# Substitutions in a nanobody against a four-helix bundle

A histidine near the start of a helix, the only one in the site, marked the surface addressed by this nanobody (VHH). The target was a four-helix bundle protein from the Parcubacteria group. All structures and outcomes were computed, and none of the binders was made or assayed.

Target sequence: MIKDVTDLHVYQRSMALILPMKRLVSLLPKNEYTMRDQCTKTMYRIPATIAEGWGKKHSEKEFKRFLEMALGSSDEIITHVRMVNICKFSRVKPETCDALIREYKIVSKELTNLIKKWKNFQ

Starting nanobody: QLQLVESGGGLVQAGGSLRLSCTASGSIQYMGWFRQGPGKEREFVAVILPSLDSTYYVDSVKGRFTISRDNAKNTLYLQMNSLKSEDTAVYYCAARDPGDPLKSYWGKGTRVTVSS

Residues are numbered sequentially along each chain, not by an antibody scheme. Each mutant was built from and compared with the best design so far, called the reference.

## 1. Positions 50 and 51

Leucine in place of Pro50, with arginine in place of Ser51, was predicted to stabilize the complex. Serine had hydrogen-bonded to target Glu103; arginine formed a salt bridge with it and packed against target Ala99 and Arg102, despite the latter's like charge. Neither residue at position 50 made a lasting contact, so the salt bridge was the likelier cause, although it was not isolated. Both substitutions were carried forward.

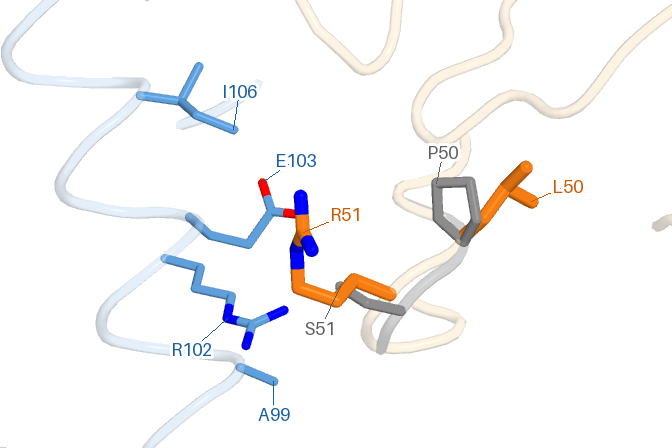
Arg51 and Leu50 near target Ala99, Arg102 and Glu103, with old side chains gray, new ones orange and target residues blue. Throughout, dashed lines are the polar contacts of just the one model drawn; the text follows the consensus of the predictions, so the two can differ.

## 2. Position 56

With isoleucine in place of Tyr56, computed binding went down sharply. Tyrosine had covered target Tyr11, Gln12, Met15 and Ala16, whereas isoleucine reached only the last two. The shorter side chain probably could not span both helical turns.

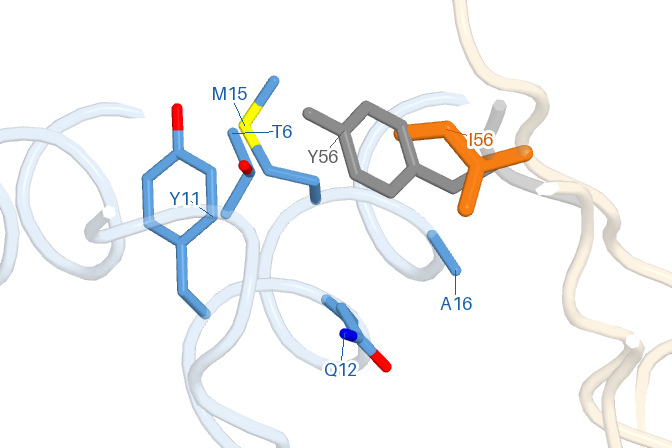
Isoleucine in place of Tyr56, beside target Tyr11, Gln12, Met15 and Ala16.

## 3. Positions 49 and 56

A mutant with phenylalanine in place of Leu49 and tryptophan in place of Tyr56 was predicted to bind far worse. Tryptophan kept tyrosine's partners and added target Thr6, while phenylalanine traded target Leu17 for Gln12. Binder Arg96 lost its hydrogen bond to target His9. Either larger ring may have disturbed the fit.

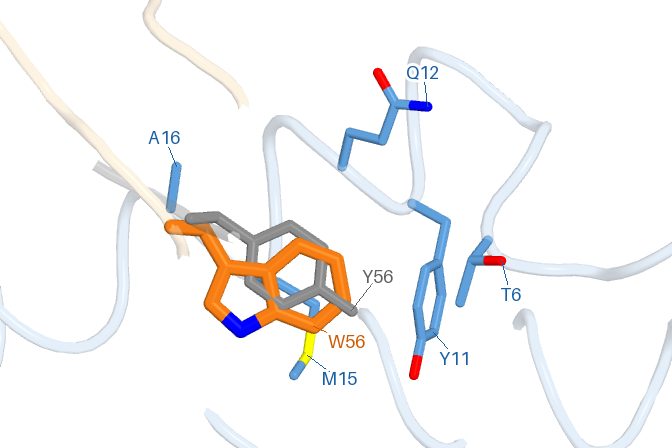
Tryptophan in place of Tyr56, beside target Thr6, Tyr11 and Met15.

## 4. Positions 30 and 51

Arginine in place of Tyr30 and serine in place of Arg51 were together predicted to destabilize the complex greatly. Position 30 lost its hydrogen bond to target Gln12 and brought a positive charge beside target Arg13. Serine reduced the salt bridge with target Glu103 to a hydrogen bond. Both changes plausibly worsened the electrostatics.

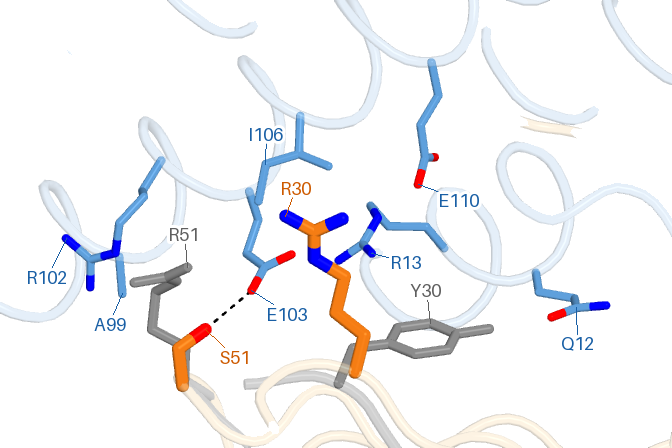
The substituted Arg30 and Ser51, with target Gln12, Arg13 and Glu103.

## 5. Positions 52 and 101

Threonine in place of Leu52, combined with glutamate in place of Pro101, sent computed binding steeply down. Leucine had rested against target Pro20, Ala99, Leu100 and Glu103, a largely nonpolar patch that threonine only grazed. Glutamate hydrogen-bonded to the backbone of target His9 and Val10 but approached target Glu110. Lost packing or charge repulsion may have outweighed the new bonds.

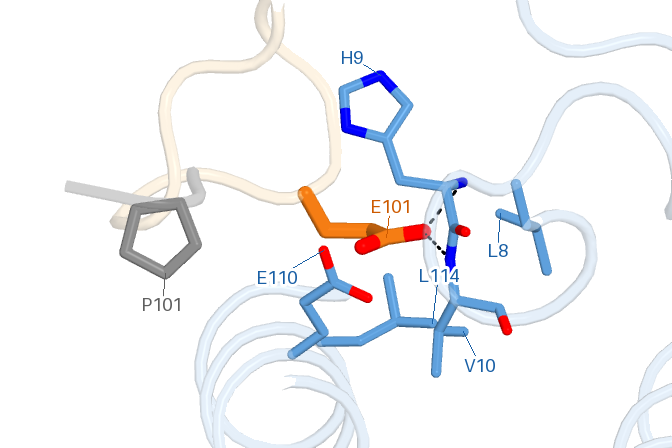
Glutamate in place of Pro101 near target His9, Val10 and Glu110, with the old binder overlaid on the new pose.

## 6. Position 49

With tyrosine in place of Leu49, the nanobody was predicted to bind much more weakly. Tyrosine gained a hydrogen bond to the backbone of target Arg13 but, like phenylalanine, lost target Leu17. Binder Tyr30 and Phe44 also lost hydrogen bonds, suggesting that a ring here displaced other parts of the interface.

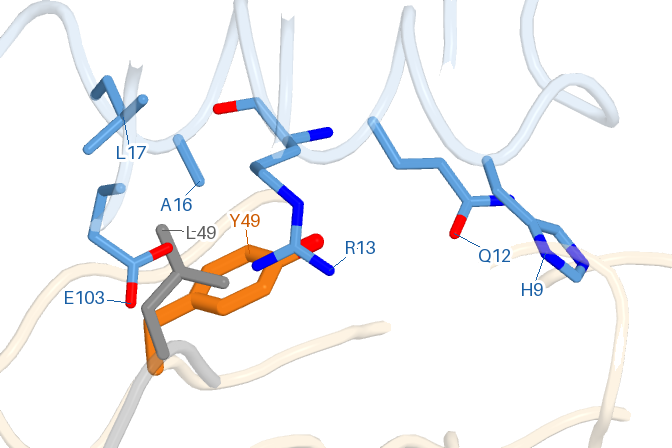
Tyrosine in place of Leu49, beside target Arg13, Ala16 and Leu17.

## 7. Positions 30 and 49

Computed binding fell far below the reference with leucine in place of Tyr30 and tyrosine in place of Leu49. No reliable arrangement of the complex emerged, so new contacts could not be assigned. Leucine lacked the hydroxyl needed to bond with target Gln12, and it did not rescue tyrosine at position 49.

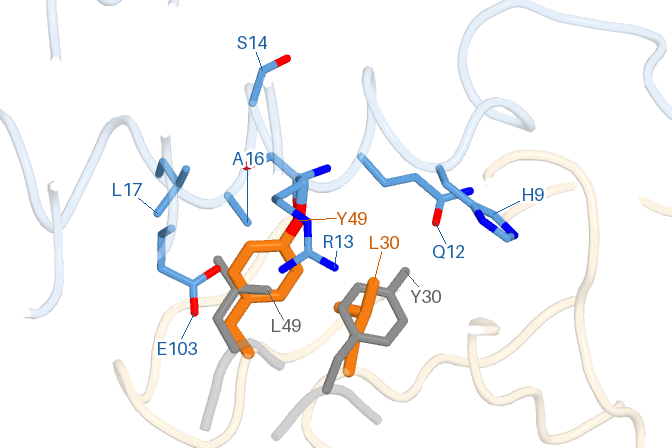
The substituted Leu30 and Tyr49, with target Gln12, Arg13 and Leu17.

## 8. Positions 49 and 97

The mutant carrying isoleucine in place of Leu49 and threonine in place of Asp97 was predicted to bind more tightly. Isoleucine kept target Ala16 and Leu17 and exchanged target Arg13 for Glu103, thereby touching two helices. Position 97 had no persistent target contact before or after. Isoleucine's branching may have fitted better, or removing the charge may have helped indirectly. This mutant became the reference.

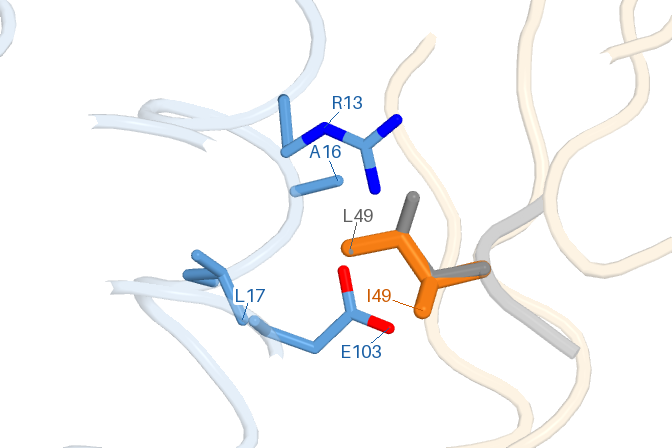
Isoleucine in place of Leu49, among target Arg13, Ala16, Leu17 and Glu103.

## 9. Positions 49 and 101

Histidine in place of Ile49, with asparagine in place of Pro101, was predicted to destabilize the complex severely. The nanobody could not be placed with confidence. Both substitutions put polar groups where nonpolar side chains had packed, against target Leu17 and Ile106 respectively, and either could have been responsible.

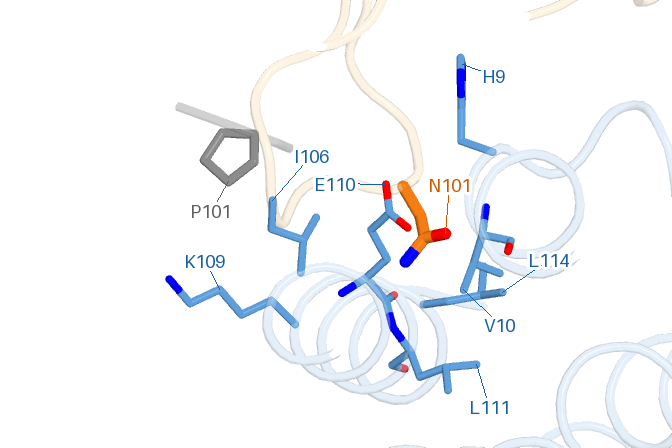
Asparagine in place of Pro101 near target Ile106 and Glu110, with the mutant overlaid on the reference pose.

## 10. Positions 47 and 49

With leucine in place of Val47 and glutamate in place of Ile49, the design was predicted to bind far worse. Its placement was uncertain. Valine had only brushed target Gln12 and Ala16, whereas isoleucine had packed on target Ala16 and Leu17, where burying a carboxylate would probably be costly.

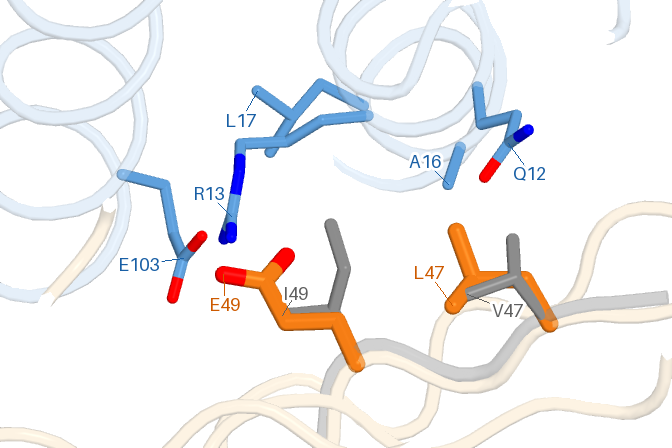
The substituted Leu47 and Glu49 near target Ala16 and Leu17, overlaid on the reference pose.

## 11. Positions 29 and 101

Tyrosine in place of Gln29 and glycine in place of Pro101 lowered computed binding greatly. Glutamine's hydrogen bond to target Arg13 and proline's packing on target Ile106 disappeared, and neither replacement found a steady partner. Glycine may also have loosened the binder's loop.

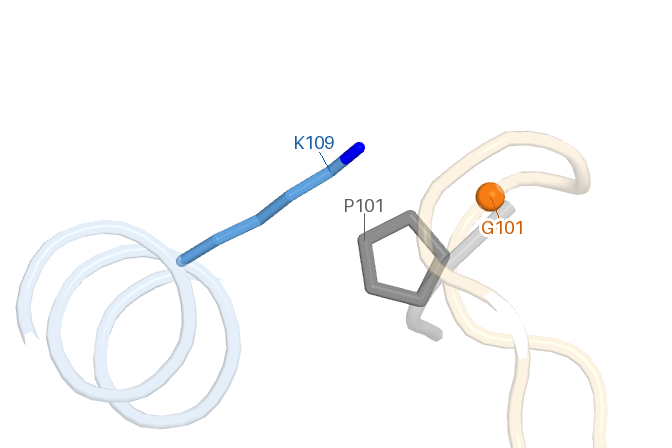
Glycine in place of Pro101, with target Lys109 and the old binder overlaid on the new pose.

## 12. Positions 29 and 56

Methionine in place of both Gln29 and Tyr56 gave a mutant predicted to bind much more weakly. Met29 exchanged the hydrogen bond to target Arg13 for packing on target Ile106. Met56 kept tyrosine's partners except target Gln12, but a flexible chain may have been a poor substitute for a flat ring.

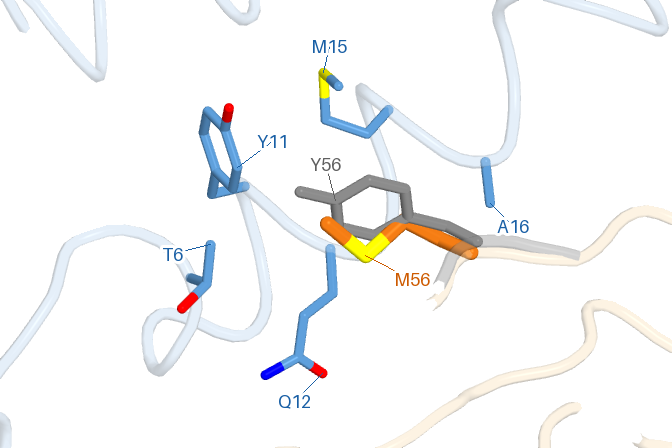
Methionine in place of Tyr56, beside target Tyr11, Gln12 and Met15.

## 13. Positions 29 and 96

Computed binding dropped sharply with methionine in place of Gln29 and threonine in place of Arg96. Methionine lay against target Arg102 and Ile106, again without the bond to target Arg13. Threonine lost arginine's packing on target His9 and its salt bridge to target Glu110. The two effects could not be separated.

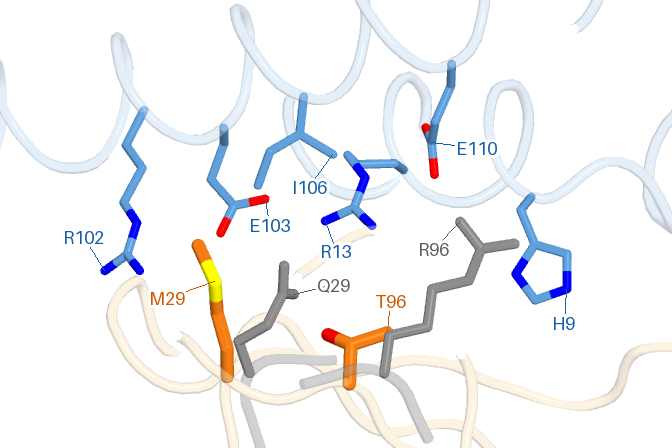
The substituted Met29 and Thr96, with target His9, Arg13, Ile106 and Glu110.

## 14. Positions 30 and 55

Histidine in place of Tyr30, with serine in place of Thr55, was predicted to destabilize the complex strongly. Histidine touched target His9 and Gln12 but lacked tyrosine's hydrogen bond to the latter and its packing on target Arg13. Position 55 only skimmed target Ala16 in either form, making position 30 the likelier cause.

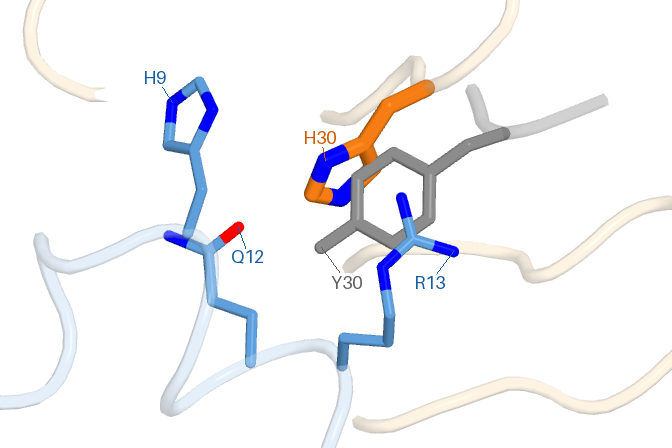
Histidine in place of Tyr30, beside target His9, Gln12 and Arg13.

## 15. Position 101

With leucine in place of Pro101, the nanobody was predicted to bind far worse. Packing shifted from target Ile106 to Glu110 and Asn113, and binder Leu102 lost target Lys109. These polar surroundings may have suited leucine poorly, or the loop may have needed proline's constrained backbone.

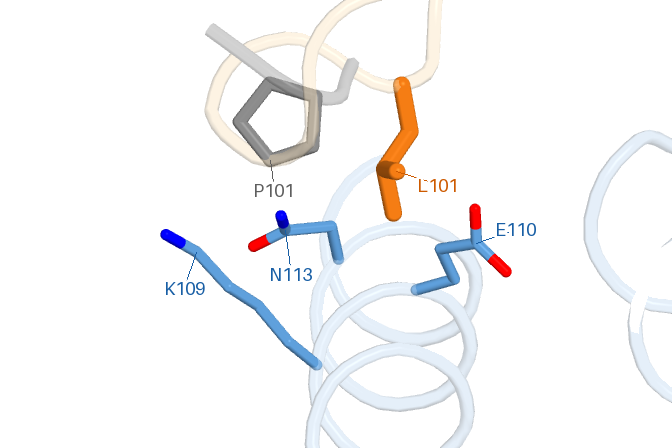
Leucine in place of Pro101 near target Lys109, Glu110 and Asn113, with the old binder overlaid on the new pose.

## 16. Positions 96 and 101

Glycine in place of Arg96 and isoleucine in place of Pro101 brought computed binding far down. The old residues had contacted target His9, Glu110 and Ile106, but no dependable pose showed what replaced those contacts. Adding glycine while removing proline may have left the loop too flexible.

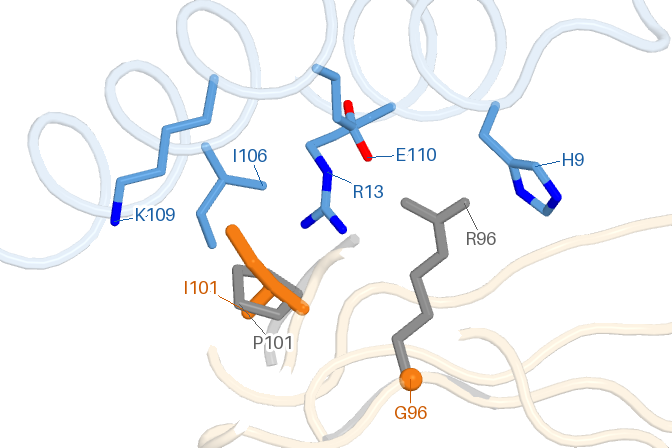
The substituted Gly96 and Ile101 near target His9, Ile106 and Glu110, overlaid on the reference pose.

## 17. Position 96

Proline in place of Arg96 was predicted to stabilize the complex. It kept the packing on target His9 and gave up the salt bridge to target Glu110, but also removed a positive charge near target Arg13. Binder Tyr30 gained a hydrogen bond to the backbone of target His9, and binder Pro101 now lay against target Asn113, Leu114 and Lys117. Less repulsion and a stiffer, repositioned loop probably outweighed the lost salt bridge. The substitution was carried forward.

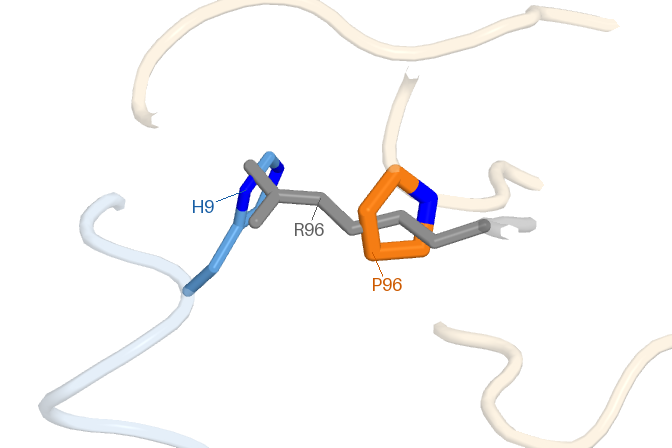
Proline in place of Arg96 beside target His9, with the old binder overlaid on the new pose.

## 18. Positions 100 and 101

A mutant with glutamine in place of Asp100 and isoleucine in place of Pro101 was predicted to bind much more weakly. Aspartate had scarcely touched the target; both new residues bonded to target His9 through their backbones, as proline had. Isoleucine traded target Lys117 for Phe121, and binder Leu102 lost target Leu114. These modest changes did not explain so large a decline.

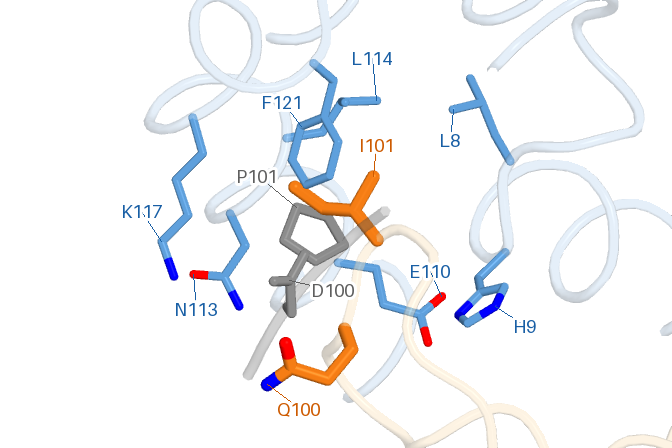
The substituted Gln100 and Ile101, with target His9, Leu114, Lys117 and Phe121.

## What the target favored

Mutant 17 was the best design and was predicted to bind far better than the start. It carried the substituted residues Ile49, Leu50, Arg51, Pro96 and Thr97.

Final nanobody: QLQLVESGGGLVQAGGSLRLSCTASGSIQYMGWFRQGPGKEREFVAVIILRLDSTYYVDSVKGRFTISRDNAKNTLYLQMNSLKSEDTAVYYCAAPTPGDPLKSYWGKGTRVTVSS

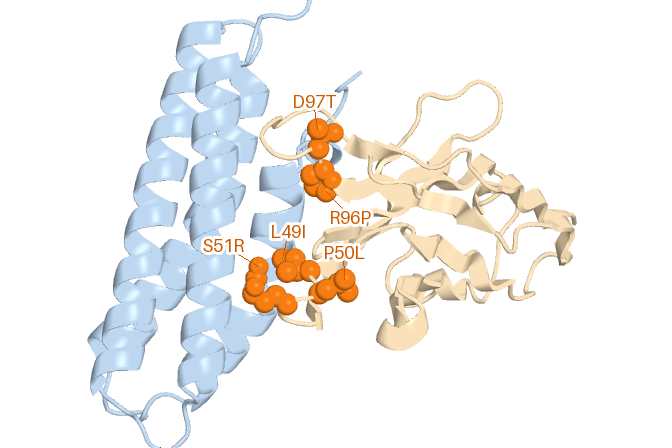
The final complex, with the target pale blue, the binder pale orange and side chains differing from the start as orange spheres.

The predictions favored a branched aliphatic residue at binder position 49 against target Ala16 and Leu17, and tyrosine at 56 across target Tyr11 and Met15. They also favored prolines at 96 and 101, in the loop that met target His9 and Leu114. Paired substitutions gave less direct support for hydrogen-bonding Gln29 and Tyr30, Arg51 opposite target Glu103, and Leu52 on the patch around target Pro20 and Leu100.

The predictions disfavored mutants with aromatic or polar residues at 49, a positive charge close to target Arg13, or any tested replacement of Tyr56 or Pro101. New contacts alone did not ensure better computed binding, which appeared to depend more on side-chain fit and loop shape.